The target is the twitching motility protein PilT from Salinisphaera.

Target sequence: MIIVDTNVIVAGLITHNPAAPTARLLDAVVSGQVRPLLSAALLDEYRAALLRPKIRKLHGLGEAQIDELLARIVHHAMWREPAASGSSAPDKGDNHLWDMLYAEPAATLVTGDLRLLDTPPFEARVVRVQDYDPDPH

Starting nanobody (VHH), numbered sequentially rather than by an antibody scheme: EVQLVESGGGVVQPGGSLRLSCAASGSTFSRMYPAWYRQAPGKQRELVALIKPDGSIDSADSVKGRFTISRVNAKDTVYLQMNSLRPEDTALYYCYMLNIGRGRIAHYWGQGTLVTVSS

The predicted pose of the binder on its target:
């Protein structure tokens, strides 16, 4: 089970290198090769980040195209709505990610945020994208 | 806009059954992601089950084997069949629908229907 942080989705969409780890993970999540955990909070965060003006200039997609991409991710995702864990992430805006990890302790969070990587809650698996392999063979 | 109307709540004895219904209006229901949530007194709201347009289901572990979500697109309706009810299933049950695409993401909530399981 995997949770994909917003910064990984953004990096995967804006990169010019289709072989980059972020691009490969995004393709796997959109195709259903990898089925992520997803919540309303995380989905809304994806949309907000992907539609920021600076980010839109980098990927060149309109709102309808972004919503179609997100619909593909939701279609394959495992939907979750965790209860508040009472634990605080290094940034309060990321508390919903900690809540998800407490609800699904076997999940791995994939993120590019060094603060999340350095301070995982309990013994949660928090890894960089290059350390996650969507095709283990 | 989309209106959600829940029905089927009530009082039932432990071990009993109830069927909840939620009808959507003004929507393209077949492309939506219907779900049921519940909130017990003093507790946080939790997902019970979600059904996708292709019929695949995500359910909470606490209800697997006892609760079944289903959809009938011709009626714009989602159902929750609740069997083997327990006192801990007592909650306000909310219909939820996620609509994605067509240039937006929209979250729709019903007002809730009360289920009480008591002897």

All structures and binding outcomes below are computed predictions, with no affinity measurements to back them.

## Variant 1

With F29P + Y33F + R102G, the modelled interface deteriorates relative to the starting design, which remains the baseline. Of these binder residues, only Tyr33 in CDR1 starts with steady contacts, resting against target Val74 and His75. Phenylalanine keeps its ring but lacks the hydroxyl. The variant cannot be placed reliably on the target, and the loss cannot be assigned to any one mutation.

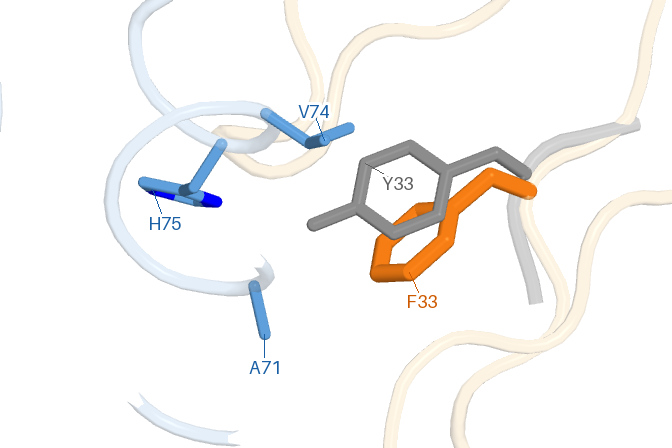
Y33F overlaid on the baseline pose, with the old side chain gray, the new one orange, and target Ala71, Val74 and His75 blue. Here and below, any dashes link polar atoms that lie close in one sampled model; the text follows the consensus of the predictions, so the two can differ.

## Variant 2

R31H + R102G is more likely to bind, by the model, and becomes the baseline. Neither binder position, 31 in CDR1 or 102 in CDR3, touches the target steadily before or after. Elsewhere, binder Asp54 gains a hydrogen bond to target His75. Removing two arginines lowers the positive charge and may change how the loops settle, so the benefit is probably indirect.

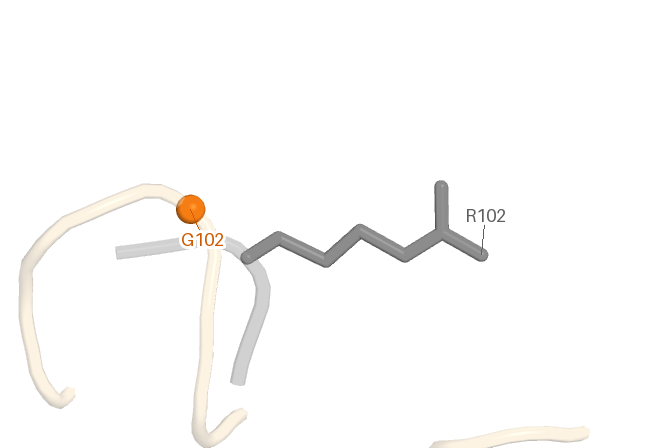
R102G, with no target residue near enough to be drawn.

## Variant 3

The modelled interface improves with M32N + Y33F + D58N, and all three mutations are carried forward. In CDR1, position 32 has no steady contact either way, while Phe33 meets target Val74 and His75 where the baseline's tyrosine meets only Val74. In CDR2, Asn58 keeps the aspartate's contact with target Trp79, including the hydrogen bond to its backbone, but leaves Met78. Binder His31 now hydrogen-bonds to target Glu68 and lies against Ala71. Closer engagement of CDR1 may explain the gain, though no mutation is isolated.

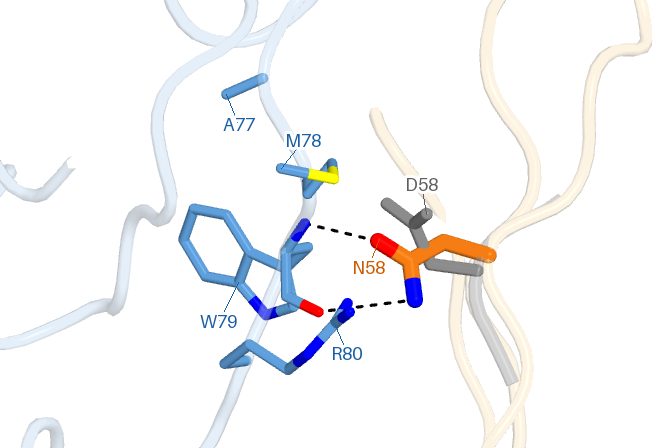
D58N beside target Ala77, Met78, Trp79 and Arg80.

## Variant 4

R104S makes the modelled interface deteriorate sharply and is dropped. Arg104 in CDR3 hydrogen-bonds through its backbone to target Asp67, whereas serine only grazes Arg47 and Asp67. Binder Gln44, Asn58 and Ile100 also lose packing against target Ala84, Trp79 and Val74, respectively. Serine has the same backbone atoms, so the arginine side chain may help by shaping the loop or by offering positive charge near an acidic helix.

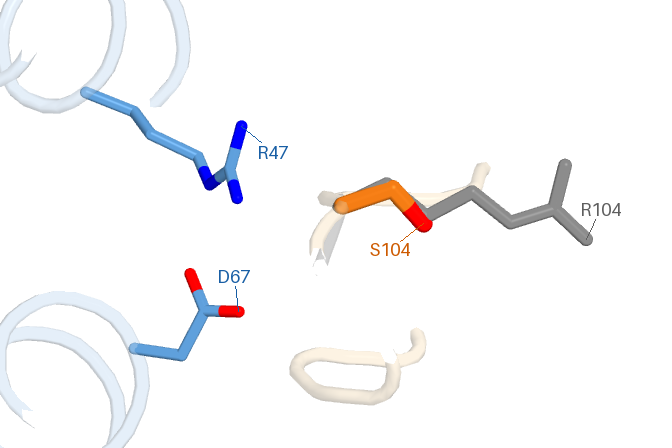
R104S near target Arg47 and Asp67.

## Variant 5

H31R + N58D, which restores two starting residues, is far less likely to bind, by the model. In the baseline, which stands, His31 engages target Glu68 and Ala71, and Asn58 holds target Trp79. The variant has no dependable placement to compare. Both restored residues are compatible with the starting interface, suggesting that their effect depends on the other mutations now present.

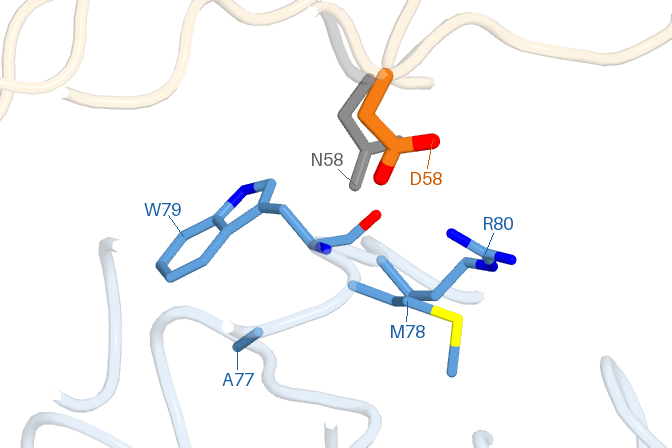
N58D overlaid on the baseline pose, beside target Ala77 through Arg80.

## Variant 6

Under N58A + Y96F the modelled interface deteriorates greatly, and neither mutation is kept. Alanine lacks the amide with which binder Asn58 bonds to the backbone of target Trp79. Tyr96 in CDR3 only brushes that tryptophan, and phenylalanine removes its hydroxyl. Losing the amide is the more obvious cost, but the variant's position is uncertain and the two effects are not separated.

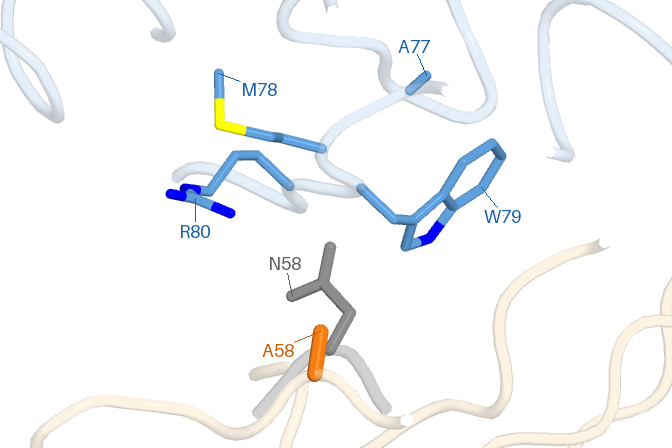
N58A superimposed on the baseline pose, with target Met78, Trp79 and their neighbours.

## Variant 7

F29P alone is less likely to bind, by the model, so the baseline is unchanged. Neither phenylalanine nor proline at this CDR1 position makes a lasting contact with the target, and the contacts do not explain the result. Proline restricts the backbone, which might be unfavorable for the loop in this sequence context.

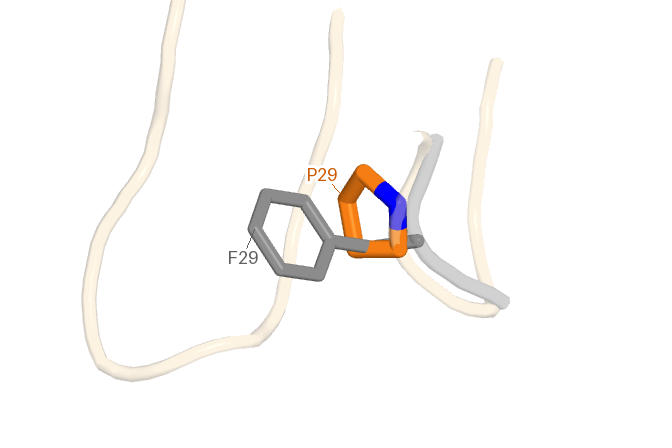
F29P, with no target residue within drawing range.

## Variant 8

With L98F, the modelled interface deteriorates markedly, and leucine stays. Leu98 in CDR3 sits against target Leu43 and Trp79. Phenylalanine keeps both and also reaches Val74, but binder Ile100 loses that same valine, and binder Tyr37 loses its hydrogen bond to target Trp79. The larger ring appears to crowd its neighbours, so matching the hydrophobic character of this patch is probably not enough without matching its size.

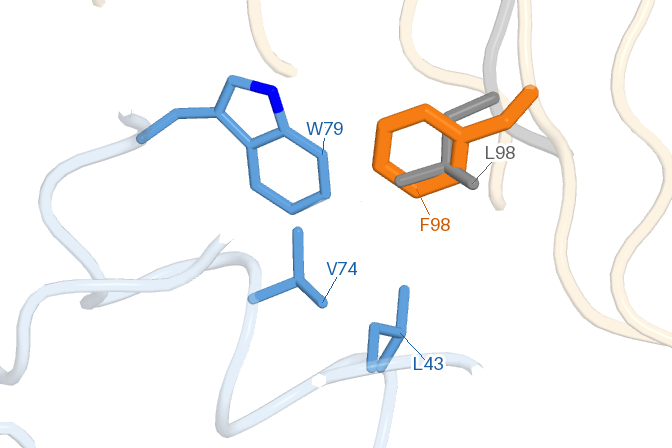
L98F among target Leu43, Val74 and Trp79.

## Variant 9

L50Y + I100V + I105V is much less likely to bind, by the model, and is set aside. In the baseline, Leu50 in CDR2 touches target Trp79. In CDR3, Ile100 covers target Asp67, Ala71 and Val74, and Ile105 covers target Leu43 and Arg47. No reliable arrangement emerges for the variant. Tyrosine could crowd the tryptophan, while each valine removes a carbon from a packing side chain, and any of these changes could contribute.

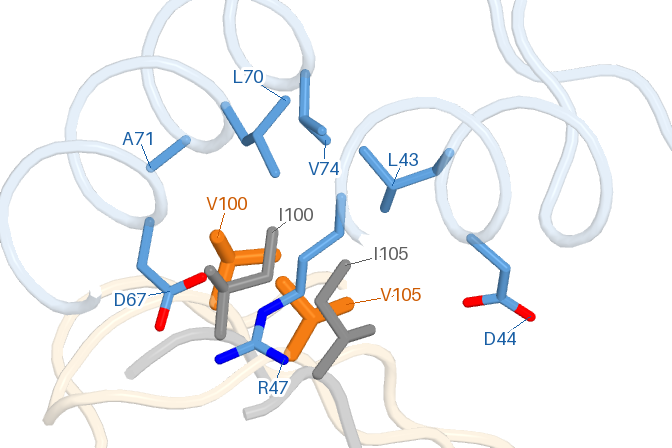
I100V and I105V with target residues including Leu43, Arg47, Asp67, Ala71 and Val74.

## Variant 10

I57V + N99Q + I105T improves the modelled interface and becomes the baseline. Positions 57 in CDR2 and 99 in CDR3 have no steady target contact in either form. Binder Thr105, branched like isoleucine but smaller and more polar, still rests on target Leu43 but no longer on Arg47. A hydroxyl may suit the charged surroundings, yet the contacts give no clear reason for the gain.

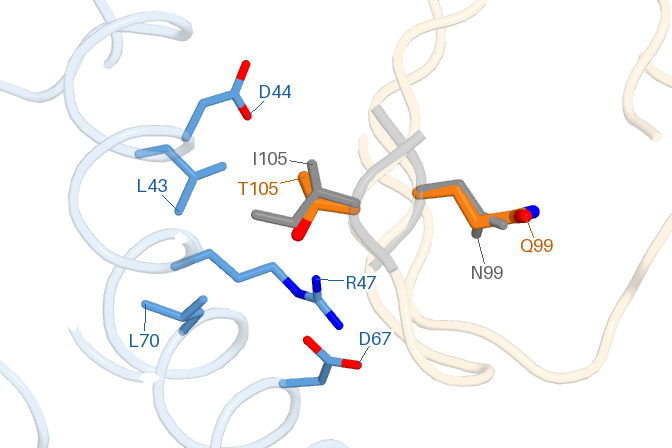
I105T and N99Q with target Leu43, Asp44, Arg47, Asp67 and Leu70.

## Variant 11

T105K leaves the nanobody far less likely to bind, by the model, and threonine is retained. Binder Thr105 contacts target Leu43, whereas the lysine variant cannot be positioned with confidence. Although target Asp44 and Asp67 are nearby, lysine would also bring its charge close to hydrophobic Leu43 and positive Arg47, a plausible source of the penalty.

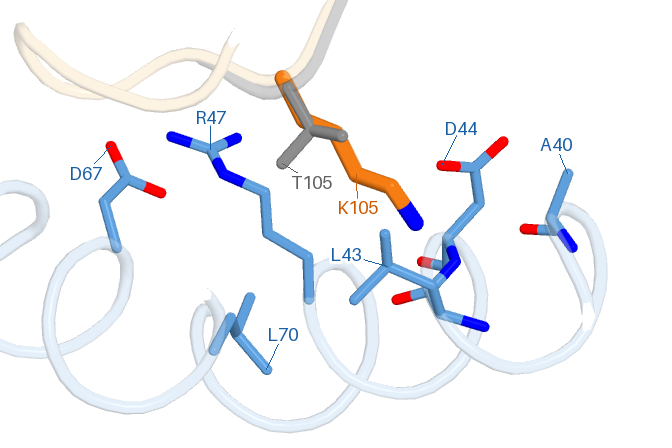
T105K overlaid on the baseline pose, near target Leu43, Asp44, Arg47 and Asp67.

## Variant 12

With F29P + P53Q the modelled interface improves, and both mutations enter the baseline. Binder position 29 still lacks a steady contact. In CDR2, Pro53 touches target His75 and glutamine gives this up, while binder Thr105 loses its packing against target Leu43. These losses do not account for an improvement. Since F29P alone is unfavorable in variant 7, freeing the CDR2 backbone from proline may be what helps, or Pro29 may fit better in the changed background.

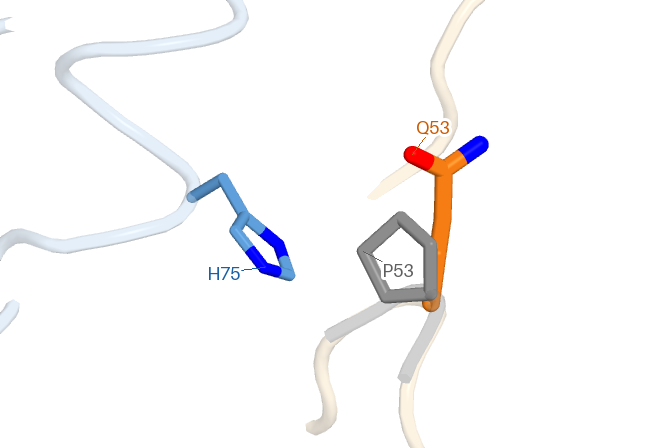
P53Q next to target His75.

## Variant 13

T105F is more likely to bind, by the model, and is adopted. In the baseline, binder Thr105 hydrogen-bonds to target Arg47. Phenylalanine instead spreads across Leu43, Arg47 and Asp67, presumably covering the leucine and the nonpolar stems of the charged side chains. This seems to outweigh the loss of backbone hydrogen bonds from binder Gly103 and Arg104 to target Arg47 and Asp67, and of the contact between binder Ile100 and target Val74.

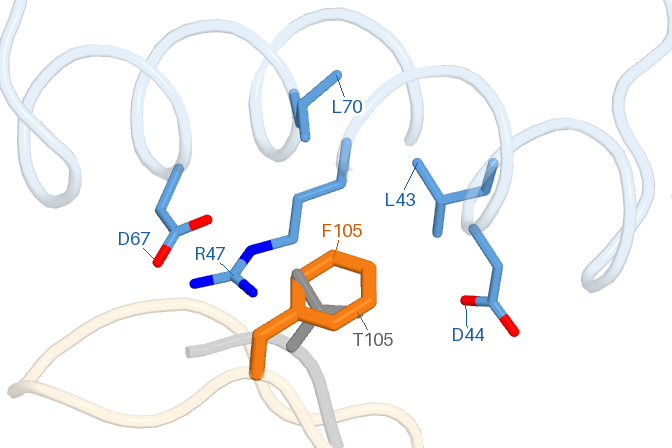
T105F with target Leu43, Asp44, Arg47, Asp67 and Leu70.

## Variant 14

L98T + I100T + F105Y causes the modelled interface to deteriorate severely, and the baseline stands. Binder Leu98, Ile100 and Phe105 together cover target Leu43, Arg47, Asp67, Ala71, Val74 and Trp79. Every replacement adds a hydroxyl to this nonpolar face of CDR3, and the threonines also shrink it. Burying unpaired polar groups is a likely cost, although there is no trustworthy pose to confirm this or to single out a mutation.

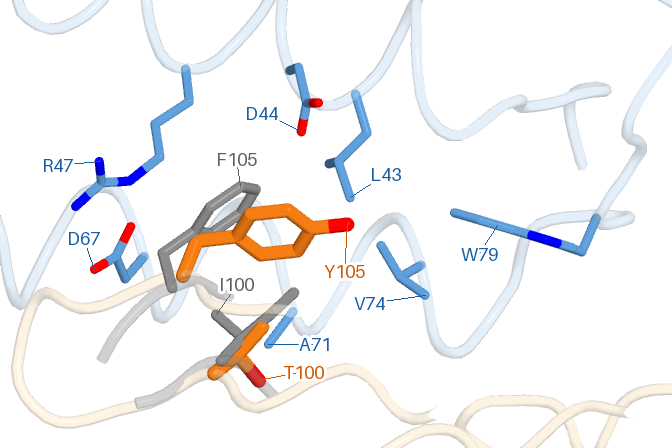
F105Y and I100T overlaid on the baseline pose, with target Leu43, Arg47, Asp67, Ala71 and Val74.

## Variant 15

Y96F + L98E is far less likely to bind, by the model, and is discarded. Binder Tyr96 has only a glancing contact with target Trp79, while binder Leu98 nestles among target Leu43, Val74 and Trp79. The variant's placement is unresolved. Glutamate is the likelier cause, because a carboxylate would have to shed water in a hydrophobic site, but Y96F is never tested alone.

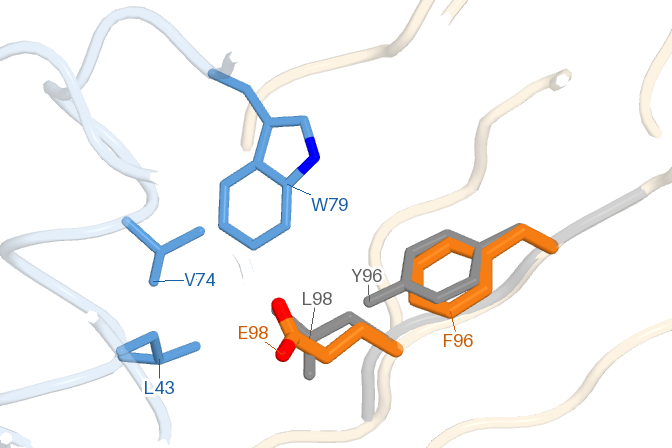
L98E and Y96F superimposed on the baseline pose, beside target Leu43, Val74 and Trp79.

## Variant 16

With K52Y + I100F, the modelled interface deteriorates substantially, and neither is carried forward. Despite lying near the like charge of target Arg35, Lys52 in CDR2 hydrogen-bonds to the target backbone at Val74, His75 and Ala77. Tyrosine still touches His75 but bonds only to Ala77. Binder Phe100 adds target Leu70 and Val74 to the isoleucine's contacts, yet binder His31, Gln44 and Asn58 lose packing against target Ala71, Ala84 and Met78, respectively. The two rings may displace the wider interface.

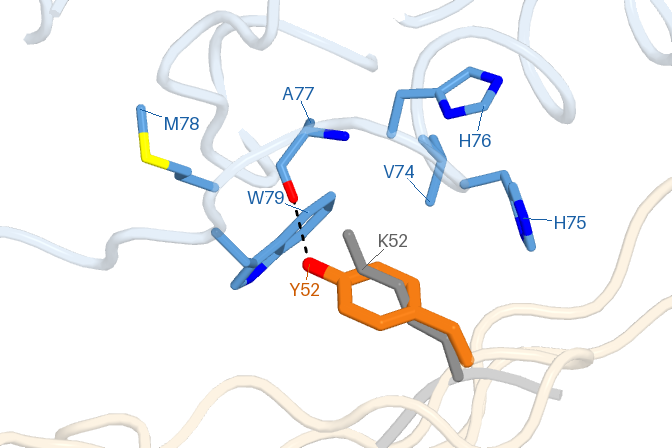
K52Y along target Val74 through Trp79.

## Variant 17

H31K + K52N is much less likely to bind, by the model, leaving the baseline in place. Binder Lys31 only skims target Glu68, despite their opposite charges, where histidine bonds to it and also touches Ala71. Binder Asn52 stays against target His75 but forms none of the lysine's backbone bonds, probably for lack of reach. Also lost are the contact of binder Phe33 with target His75 and the hydrogen bonds from binder Tyr37 and Gln44 to target Glu81 and Ala84.

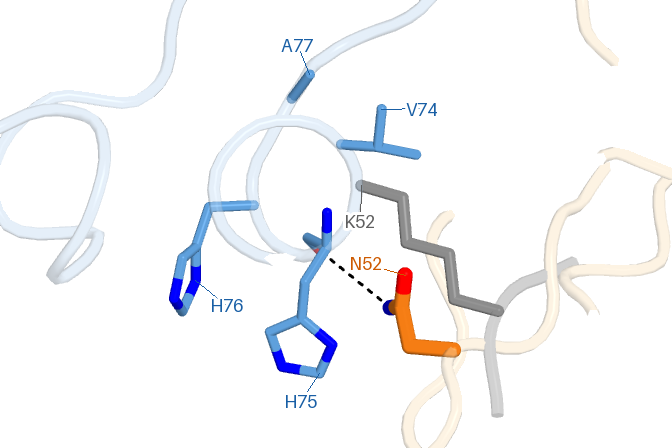
K52N beside target Val74, His75, His76 and Ala77.

## Final design and what the target favors

The best design is variant 13, which carries F29P + R31H + M32N + Y33F + P53Q + I57V + D58N + N99Q + R102G + I105F. It is far more likely to bind than the start, by the model, and its interface is predicted with confidence.

Final sequence: EVQLVESGGGVVQPGGSLRLSCAASGSTPSHNFPAWYRQAPGKQRELVALIKQDGSVNSADSVKGRFTISRVNAKDTVYLQMNSLRPEDTALYYCYMLQIGGGRFAHYWGQGTLVTVSS

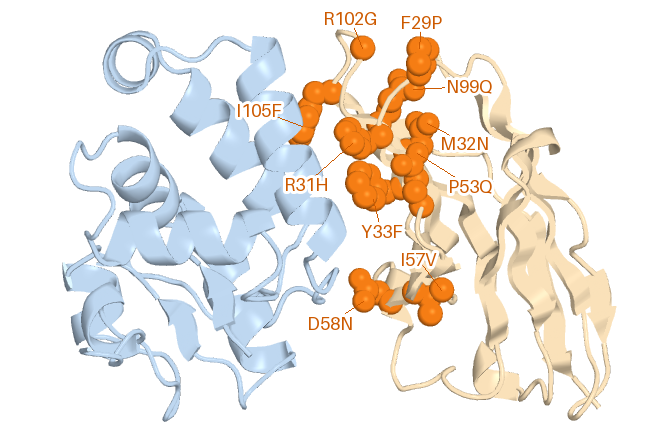
The final complex, with the target pale blue, the binder pale orange and side chains that differ from the start as orange spheres.

The predictions favor a nonpolar CDR3 face against the target's helices and Trp79: leucine at binder position 98, isoleucine at 100 and phenylalanine at 105. Single mutations show that a ring is welcome at 105 but costly at 98. Binder Leu47 and Leu50 also flank target Trp79, and binder Phe33 covers target Val74 and His75.

Around this core, the favored design has well-placed hydrogen-bonding groups. Binder Lys52 and Asn58 engage the target backbone, and binder His31 pairs with target Glu68, although the evidence for these comes from combined mutations. Binder Tyr37, Gln44 and His107, never varied, add bonds to target Trp79 and Glu81, Ala84, and Asp44, respectively.

The predictions argue against extra bulk at binder position 98, lysine at 105 and serine in place of Arg104. Less directly, they disfavor polar or charged residues at 98 and 100, and replacing the long, flexible lysine at 52.